# Fitting a nanobody to a glutaredoxin domain

Let's begin with the leucine at the very end of our target, a glutaredoxin domain-containing protein. It offers a greasy side chain beside the polar end of the backbone, and it shares a site of helices and loops with methionines, phenylalanines, asparagines and glutamates. Every structure and outcome we discuss is a computed prediction, and none has been measured.

Here is the target: MVEIIMFTGDTCGKCKGAKFNLGNLPPEAKEKLNLIERNVDQDPMAKRILTEKMGLNTLPTFVIDGNYDKPLIGFEENMGKIMEVLGL

And here is our starting binder, a nanobody: QVQLVESGGGSVQAGGSLRLSCAASGNASSLKLMGWFRQGPGKEREGVASILPEYGRTYYTDSVKGRFTISQDNAKNTIYLQMNSLKPEDTAMYFCAGLSSYTFGFLKPELYSYWGRGTQVTVSS

Predicted complex (target, then binder):
């Protein structure tokens, strides 16, 4: 199981694209994935984690297996890493 | 703005081989995902194989694994489908398709934007 936290927002078009594409994962990859969405516009703790703990204001941002020290900023920019951790 | 042209189709007996080519022109460098799809008589179009040109990673539907190989020649903006050990059930119109964005729906035809006109493959018993 790979945990991926995806930080999103209410007006984030790229976040919608990322969610759509992650929904199209092959079944084998879906079995490995625990995807947790944290919407920073609806979850003040998620906003503080993104902006204060990680120092970021870019969405979507991904954290793999609780590694907040190495966030993945942007979906298309990190598609290769996401494929790698999911065995694609 | 991207044109895809397939070639290499034809008739072959079961157990034979064919190689399909798909040449991309126009703004071909914008393609992030390319693939081969097929449609048999009375069936819906289904994914066969796809490739991410930048990563060189390939994906296959289960029924062709071990028999078909997708490959690329980036210098010519061309992908290929080597089809070995052909079966009558492989008979279909084969289409080349492309997409200028990323998706994990590698074999989902509804997600591809650019399509060739197709090349017929007929496998007789």
């Amino acid at each position: 199981m790979v945990e991926i936290i995806m930080f999103t927002g209410d007006t984030c078009g790229k976040c919608k694209g990322a969610k759509f594409n992650l929904g199209n994962l092959p079944p084998e990859a879906k079995e490995k994935l625990n995807l947790i969405e944290r919407n920073v516009d609806q979850d003040p703790m998620a906003k503080r984690i993104l902006t204060e703990k990680m120092g970021l204001n870019t969405l979507p941002t991904f954290v793999i297996d609780g590694n907040y020290d190495k966030p993945l900023i942007g979906f298309e920019e990190n598609m290769g890493k996401i494929m790698e951790v999911l065995g694609l | 703005q991207v044109q895809l042209v397939e070639s290499g189709g034809g008739s072959v007996q079961a157990g034979g081989s064919l190689r399909l080519s798909c040449a991309a022109s126009g703004n071909a460098s914008s393609l992030k995902l390319m693939g081969w799809f097929r449609q048999g008589p009375g069936k819906e179009r289904e994914g066969v194989a796809s490739i991410l040109p930048e990563y060189g990673r390939t994906y296959y539907t289960d029924s062709v694994k071990g028999r078909f190989t997708i490959s690329q020649d980036n210098a010519k903006n061309t992908i290929y489908l080597q089809m070995n050990s052909l079966k009558p059930e492989d008979t279909a119109m084969y289409f080349c398709a492309g997409l200028s964005s990323y998706t994990f729906g590698f074999l989902k035809p509804e997600l591809y934007s650019y399509w060739g006109r197709g090349t017929q493959v007929t496998v007789s018993s």

We number each chain sequentially, without an antibody scheme. Each trial mutates the best binder so far, which we call the baseline. At the outset, the nanobody cannot be placed on the target with confidence.

## 1. Lys32Arg

The thing to know about Lys32Arg is that it leaves predicted binding about where it was. This CDR1 swap keeps the positive charge, and neither version has a reliable pose to inspect. We keep the starting design.

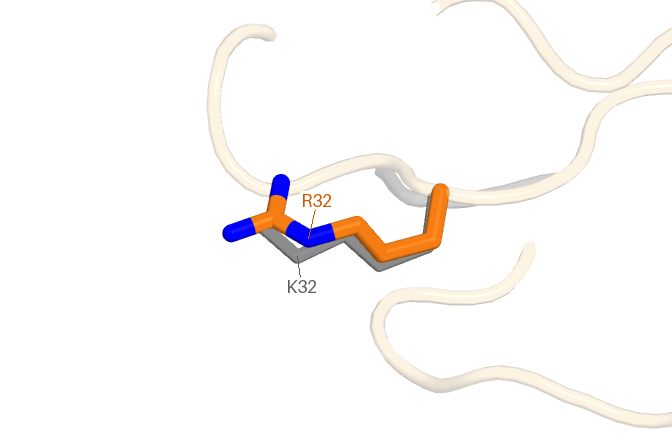
Lys32Arg, with the old side chain gray and the new one orange; target residues, blue in other close-ups, are too distant to be drawn. The close-ups each come from a single predicted structure, whose polar contacts are dashed; some don't hold up in repeat predictions, and the text doesn't count them.

## 2. Phe106Ser

Phe106Ser, compared with the baseline, produces looser predicted binding. A large CDR3 ring gives way to a small polar group. Losing hydrophobic surface may be the cost, but we have no trustworthy contacts to check, and Phe106 stays.

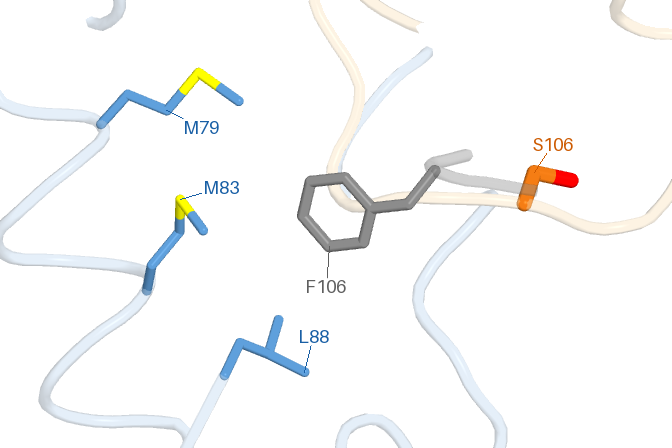
Phe106Ser, with target Met79, Met83 and Leu88.

## 3. Thr103Tyr

For Thr103Tyr, the predicted binding outlook is positive. The nanobody now takes a definite pose, with the new CDR3 tyrosine resting against target Asn24. Plausibly, the ring reaches a surface that the short threonine cannot. This becomes our baseline.

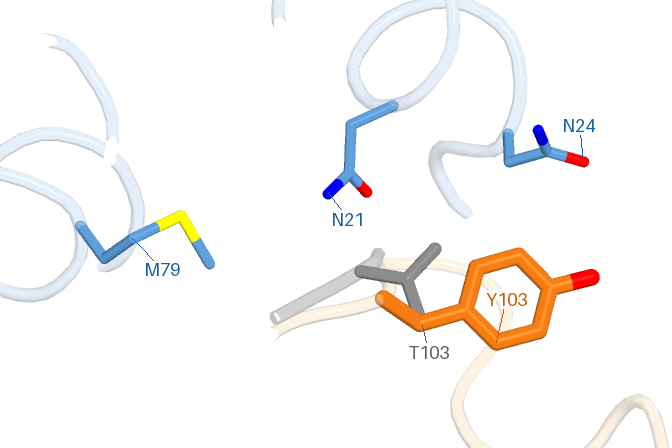
Thr103Tyr, with target Asn21, Asn24 and Met79.

## 4. Tyr55Trp

When it comes to Tyr55Trp, modelled binding suffers. In CDR2, Tyr55 lies against target Gly80 and Met83 and hydrogen-bonds to the Gly80 backbone. With tryptophan the pose becomes uncertain, perhaps because this particular arrangement depends on the tyrosine hydroxyl. The baseline stands.

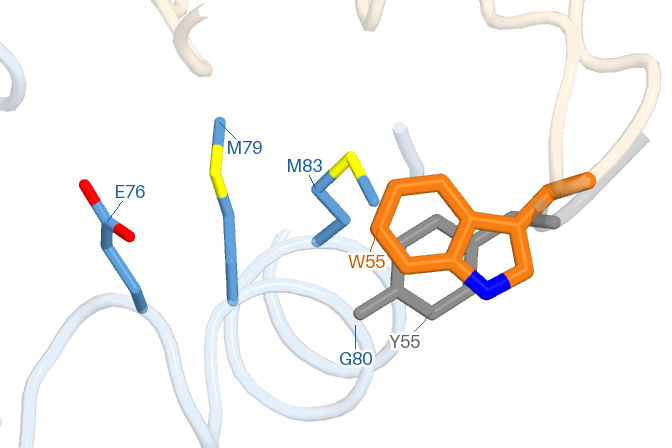
Tyr55Trp, with target Glu76, Met79, Gly80 and Met83.

## 5. Tyr59Leu, Tyr103Phe and Phe106Leu

A quick look at Tyr59Leu, Tyr103Phe and Phe106Leu: together they seem to hurt predicted binding badly. In the baseline, CDR2's Tyr59 touches target Leu88, binder Tyr103 touches target Asn24, and binder Phe106 meets target Pro26 and Leu88. Two rings and a hydroxyl disappear at once, along with any clear pose, so we cannot assign the blame. None is kept.

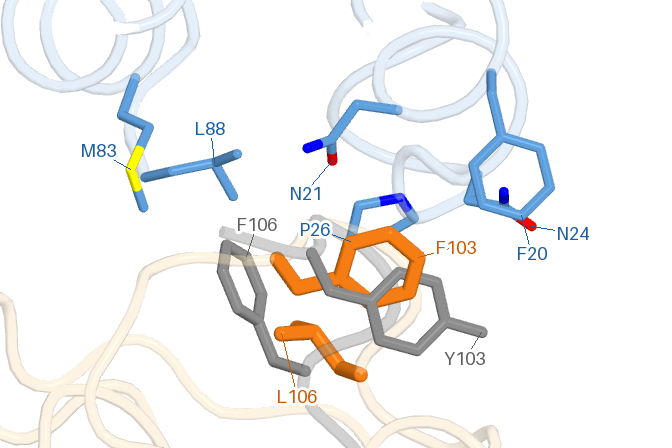
Tyr103Phe and Phe106Leu, with target residues including Asn24, Pro26 and Leu88.

## 6. Lys32Arg, Tyr55Trp and Arg57Tyr

The mutant combining Lys32Arg, Tyr55Trp and Arg57Tyr is classed as affinity-enhancing in the prediction. Where Lys32 has no steady partner, Arg32 forms a salt bridge with target Glu76. Trp55 rests on target Met79, giving up the tyrosine's contacts with Gly80 and Met83. Also in CDR2, Tyr57 loses the arginine's hydrogen bond to the backbone of target Leu88, but still touches that residue and adds Met83. Flexible methionines generally make good partners for rings.

The pose shifts too. Binder Tyr59 gains target Pro26, while binder Tyr103 leaves target Asn24. In CDR3, Tyr102 settles against target Phe20 and Asn21, giving up Met79 and a backbone hydrogen bond to Asn21.

Notice that Lys32Arg alone is neutral and Tyr55Trp alone is harmful. The gain may come from Tyr57 or from the combination, and all three enter the baseline.

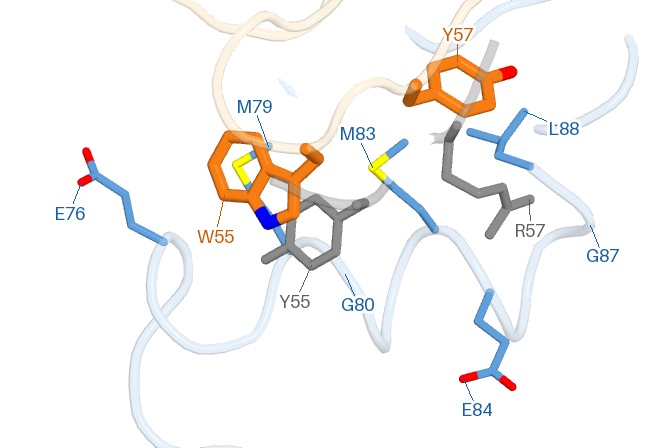
Tyr55Trp and Arg57Tyr, with target residues including Met79, Gly80, Met83 and Leu88.

## 7. Tyr102Phe and Leu111Lys

The thing to know about Tyr102Phe with Leu111Lys is that the pair greatly weakens the predicted interaction. Both original CDR3 residues lean on target Phe20, with Tyr102 also touching target Asn21 and Leu111 target Asn24. The mutant has no dependable pose. A charge beside the target's phenyl ring is a plausible culprit, though this trial cannot separate the mutations. We set the pair aside.

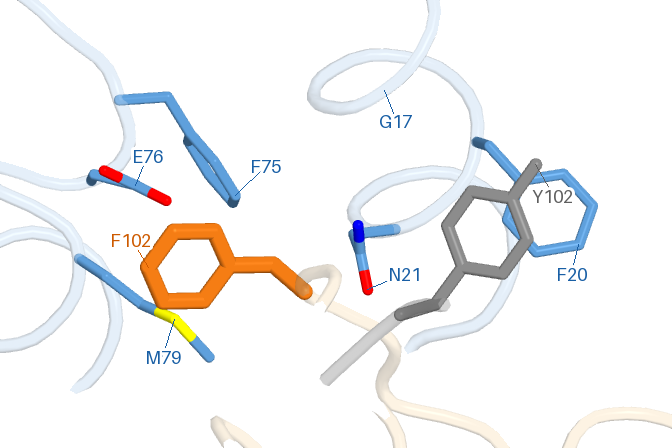
Tyr102Phe, with target residues including Phe20, Asn21 and Phe75.

## 8. Tyr57Leu

Set against the baseline, Tyr57Leu produces far looser computed binding. The tyrosine spans target Met83 and Leu88, and with leucine the placement becomes doubtful. Being hydrophobic is apparently not enough here, so we retain Tyr57.

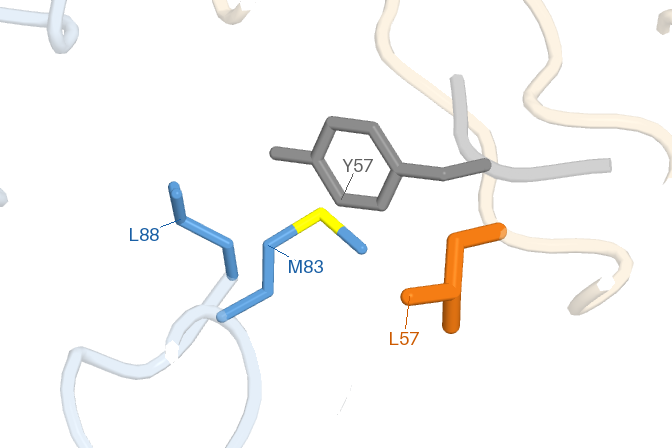
Tyr57Leu, with target Met83 and Leu88.

## 9. Tyr57Phe and Phe106Ile

For Tyr57Phe with Phe106Ile, the predicted outlook is strongly negative. We remove the hydroxyl from the ring on target Met83 and Leu88, and replace the ring on target Pro26 with a branched chain. Either change could explain why no convincing pose remains. Neither goes forward.

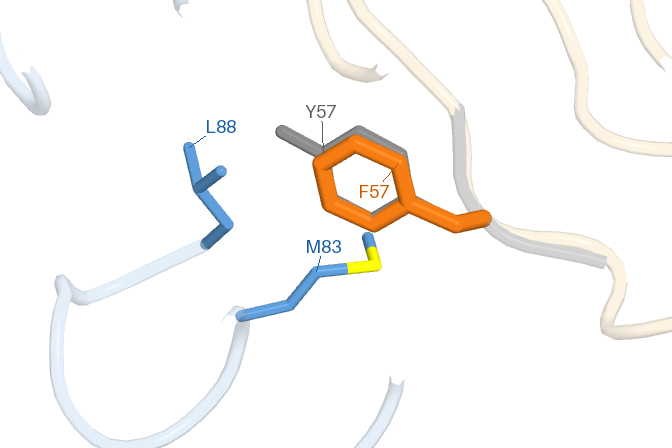
Tyr57Phe, laid onto the earlier design's pose, with target Met83 and Leu88.

## 10. Tyr102Gly, Phe106Tyr and Leu111Phe

As for Tyr102Gly, Phe106Tyr and Leu111Phe, modelled binding suffers severely. Glycine removes the side chain that meets target Phe20 and Asn21, and may loosen CDR3. The other mutations add a hydroxyl by target Pro26 and bulk by target Phe20 and Asn24. With the pose unresolved, we cannot tell these effects apart, and the baseline holds.

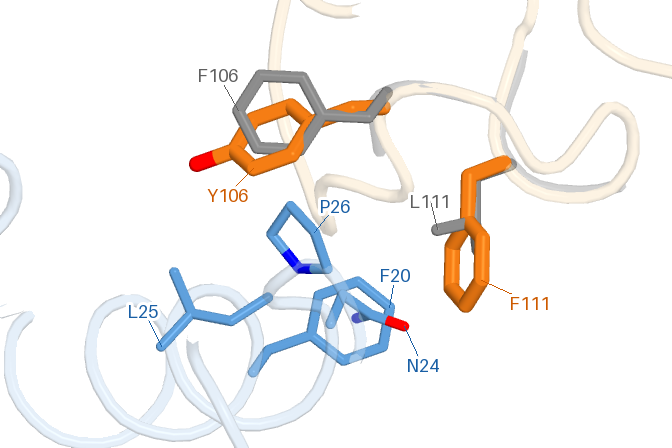
Phe106Tyr and Leu111Phe, laid onto the earlier design's pose, with target Phe20, Asn24, Leu25 and Pro26.

## 11. Tyr57Val, Phe104Thr and Leu111Ile

A quick pass over Tyr57Val, Phe104Thr and Leu111Ile: they seem to do great harm to predicted binding. In the baseline, CDR3's Phe104 nestles among target Asn21, Asn24, Leu25, Phe75, Met79 and Met83, with a backbone hydrogen bond to Asn21. Threonine probably cannot fill that space. But the binder also loses its ring on target Met83 and Leu88 and reshapes its side chain by target Phe20, so the loss of a firm pose has several possible causes. We drop all three.

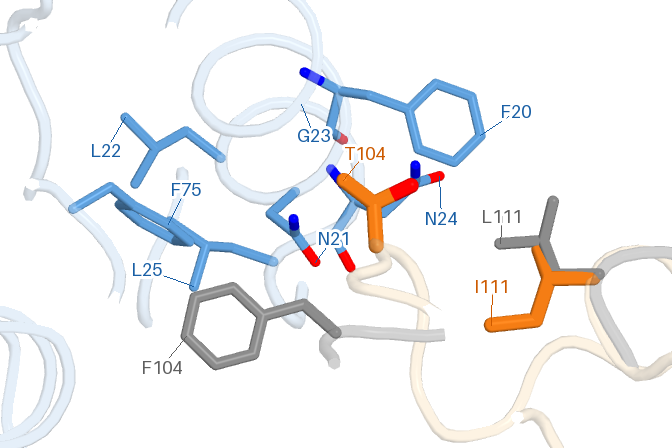
Phe104Thr and Leu111Ile, laid onto the earlier design's pose, with target residues including Phe20, Asn21, Leu25 and Phe75.

## 12. Tyr59Asn, Tyr102Gln and Phe106Leu

The mutant carrying Tyr59Asn, Tyr102Gln and Phe106Leu is predicted to be sharply affinity-reducing. Binder Tyr59 lies against target Pro26 and Glu28 and hydrogen-bonds to the latter. Binder Tyr102 covers target Phe20 and Asn21, and binder Phe106 shares Pro26. Smaller side chains presumably cannot replace three broad rings, and no clear pose emerges. The baseline is unchanged.

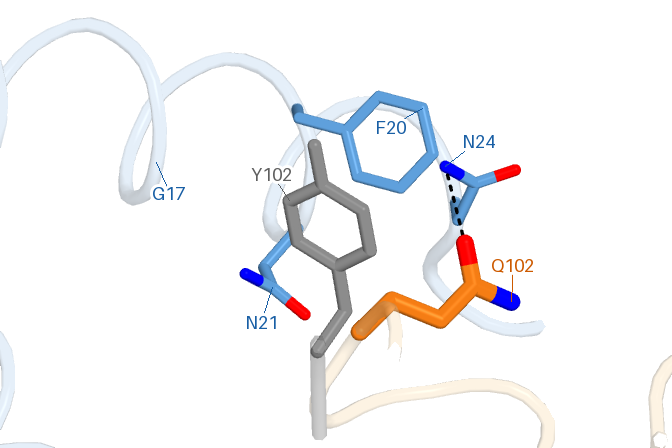
Tyr102Gln, with target Gly17, Phe20, Asn21 and Asn24.

## 13. Phe106Asn

What matters about Phe106Asn is that it greatly weakens the modelled interaction. This mutation alone unsettles the pose. Aromatic faces stack well on proline, and a small polar amide is probably a poor substitute against target Pro26. We keep the phenylalanine.

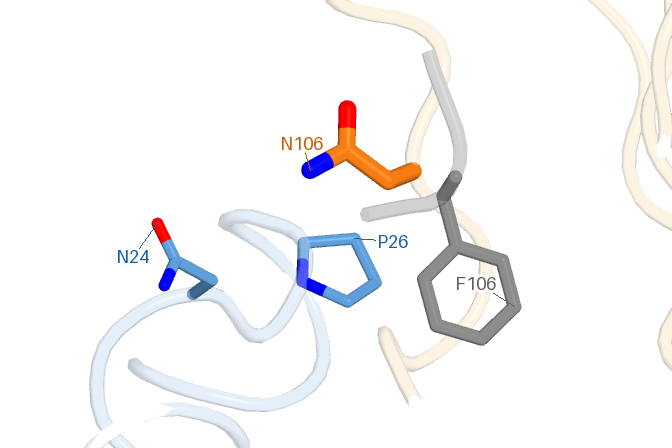
Phe106Asn, with target Asn24 and Pro26.

## 14. Tyr57Glu

Tyr57Glu, compared with the baseline, gives much looser predicted binding. A negative charge replaces the ring on nonpolar target Met83 and Leu88, and the placement is no longer reliable. Since leucine also fails here, losing the tyrosine may matter more than gaining the charge. Tyr57 stays.

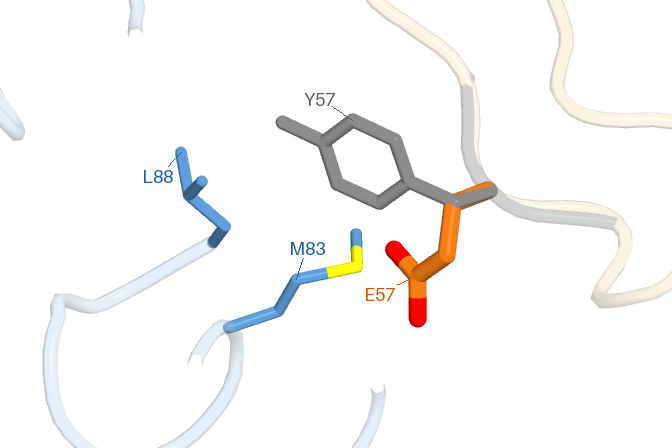
Tyr57Glu, laid onto the earlier design's pose, with target Met83 and Leu88.

## 15. Tyr102Phe and Ser113Asp

For Tyr102Phe with Ser113Asp, the predicted outlook is strongly positive. Phe102 touches target Phe20 and Asn21 just as tyrosine does, and CDR3 position 113 has no steady target contact before or after.

Elsewhere, binder Tyr57 trades target Leu88 for Gly80, binder Tyr59 picks up Leu88, and binder Phe106 gains target Leu25. The salt bridge from binder Arg32 disappears, as does the contact between binder Leu52 and target Met83. These exchanges do not clearly explain so large a gain, and neither mutation is tested alone. Both join the baseline, and the tolerance of Phe102 here points toward Lys111 as the trouble in trial 7.

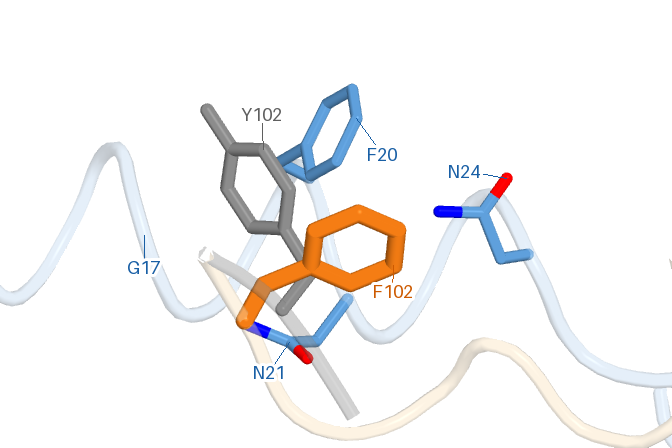
Tyr102Phe, with target Gly17, Phe20, Asn21 and Asn24.

## 16. Tyr103Asn and Phe106Leu

On the matter of Tyr103Asn with Phe106Leu, computed binding suffers heavily. By now, binder Tyr103 rests on target Glu76 and Met79, hydrogen-bonds to Glu76 and makes a backbone hydrogen bond to target Asn21. Binder Phe106 reaches target Asn24, Leu25, Pro26 and Leu88. Shrinking both likely strips away too much packing, and the pose becomes uncertain. We keep neither.

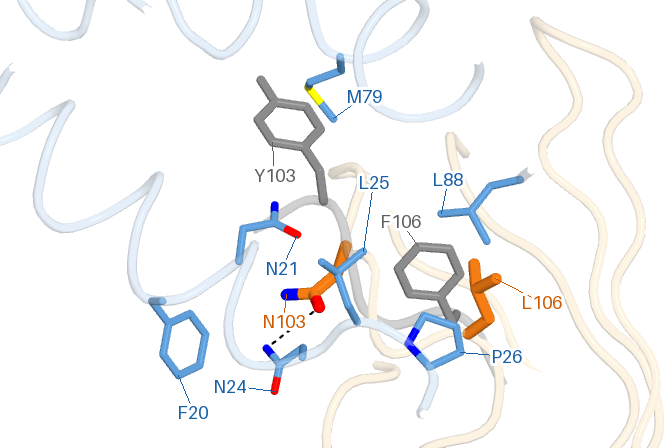
Tyr103Asn and Phe106Leu, with target residues including Asn21, Pro26, Met79 and Leu88.

## What the predictions favor

The best design comes from trial 15, and its predicted binding is far better than that of the start. It carries Lys32Arg, Tyr55Trp, Arg57Tyr, Tyr102Phe, Thr103Tyr and Ser113Asp.

Here is its sequence: QVQLVESGGGSVQAGGSLRLSCAASGNASSLRLMGWFRQGPGKEREGVASILPEWGYTYYTDSVKGRFTISQDNAKNTIYLQMNSLKPEDTAMYFCAGLSSFYFGFLKPELYDYWGRGTQVTVSS

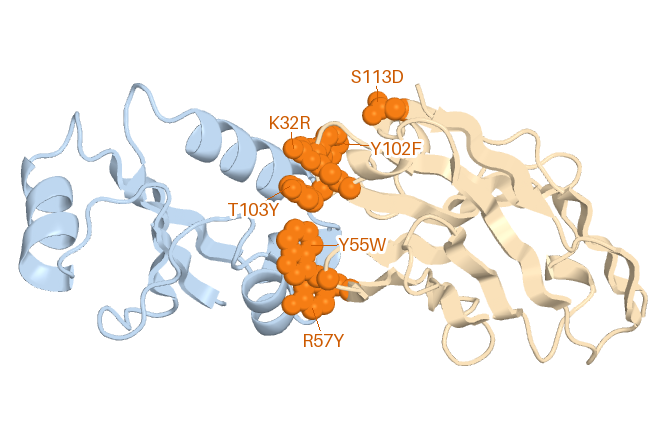
The final complex, with the target pale blue, the binder pale orange and the side chains that differ from the start as orange spheres.

So what does this target want? The predictions favor aromatic rings on two binder loops. In CDR3, Phe104 sits among target Leu22, Leu25, Phe75, Met79 and Met83, while Phe102 covers target Phe20 and Phe106 covers target Pro26. Binder Tyr103, the only mutation to help on its own, hydrogen-bonds to target Glu76, and both it and Phe104 make backbone hydrogen bonds to target Asn21. Binder Leu111 touches target Asn24, whose backbone accepts a hydrogen bond from binder Lys108.

In CDR2, the favored arrangement puts Tyr57 on target Gly80 and Met83, and Tyr59 on target Pro26 and Leu88 with a hydrogen bond to Glu28. Binder Trp55 sits on target Met79, but is favored only in combination.

The predictions argue against small polar residues at binder position 106, against leucine or glutamate at 57 and, more tentatively, against a charge at 111. Above all, they favor keeping the rings, since every trial that replaces one with a nonaromatic residue fares worse.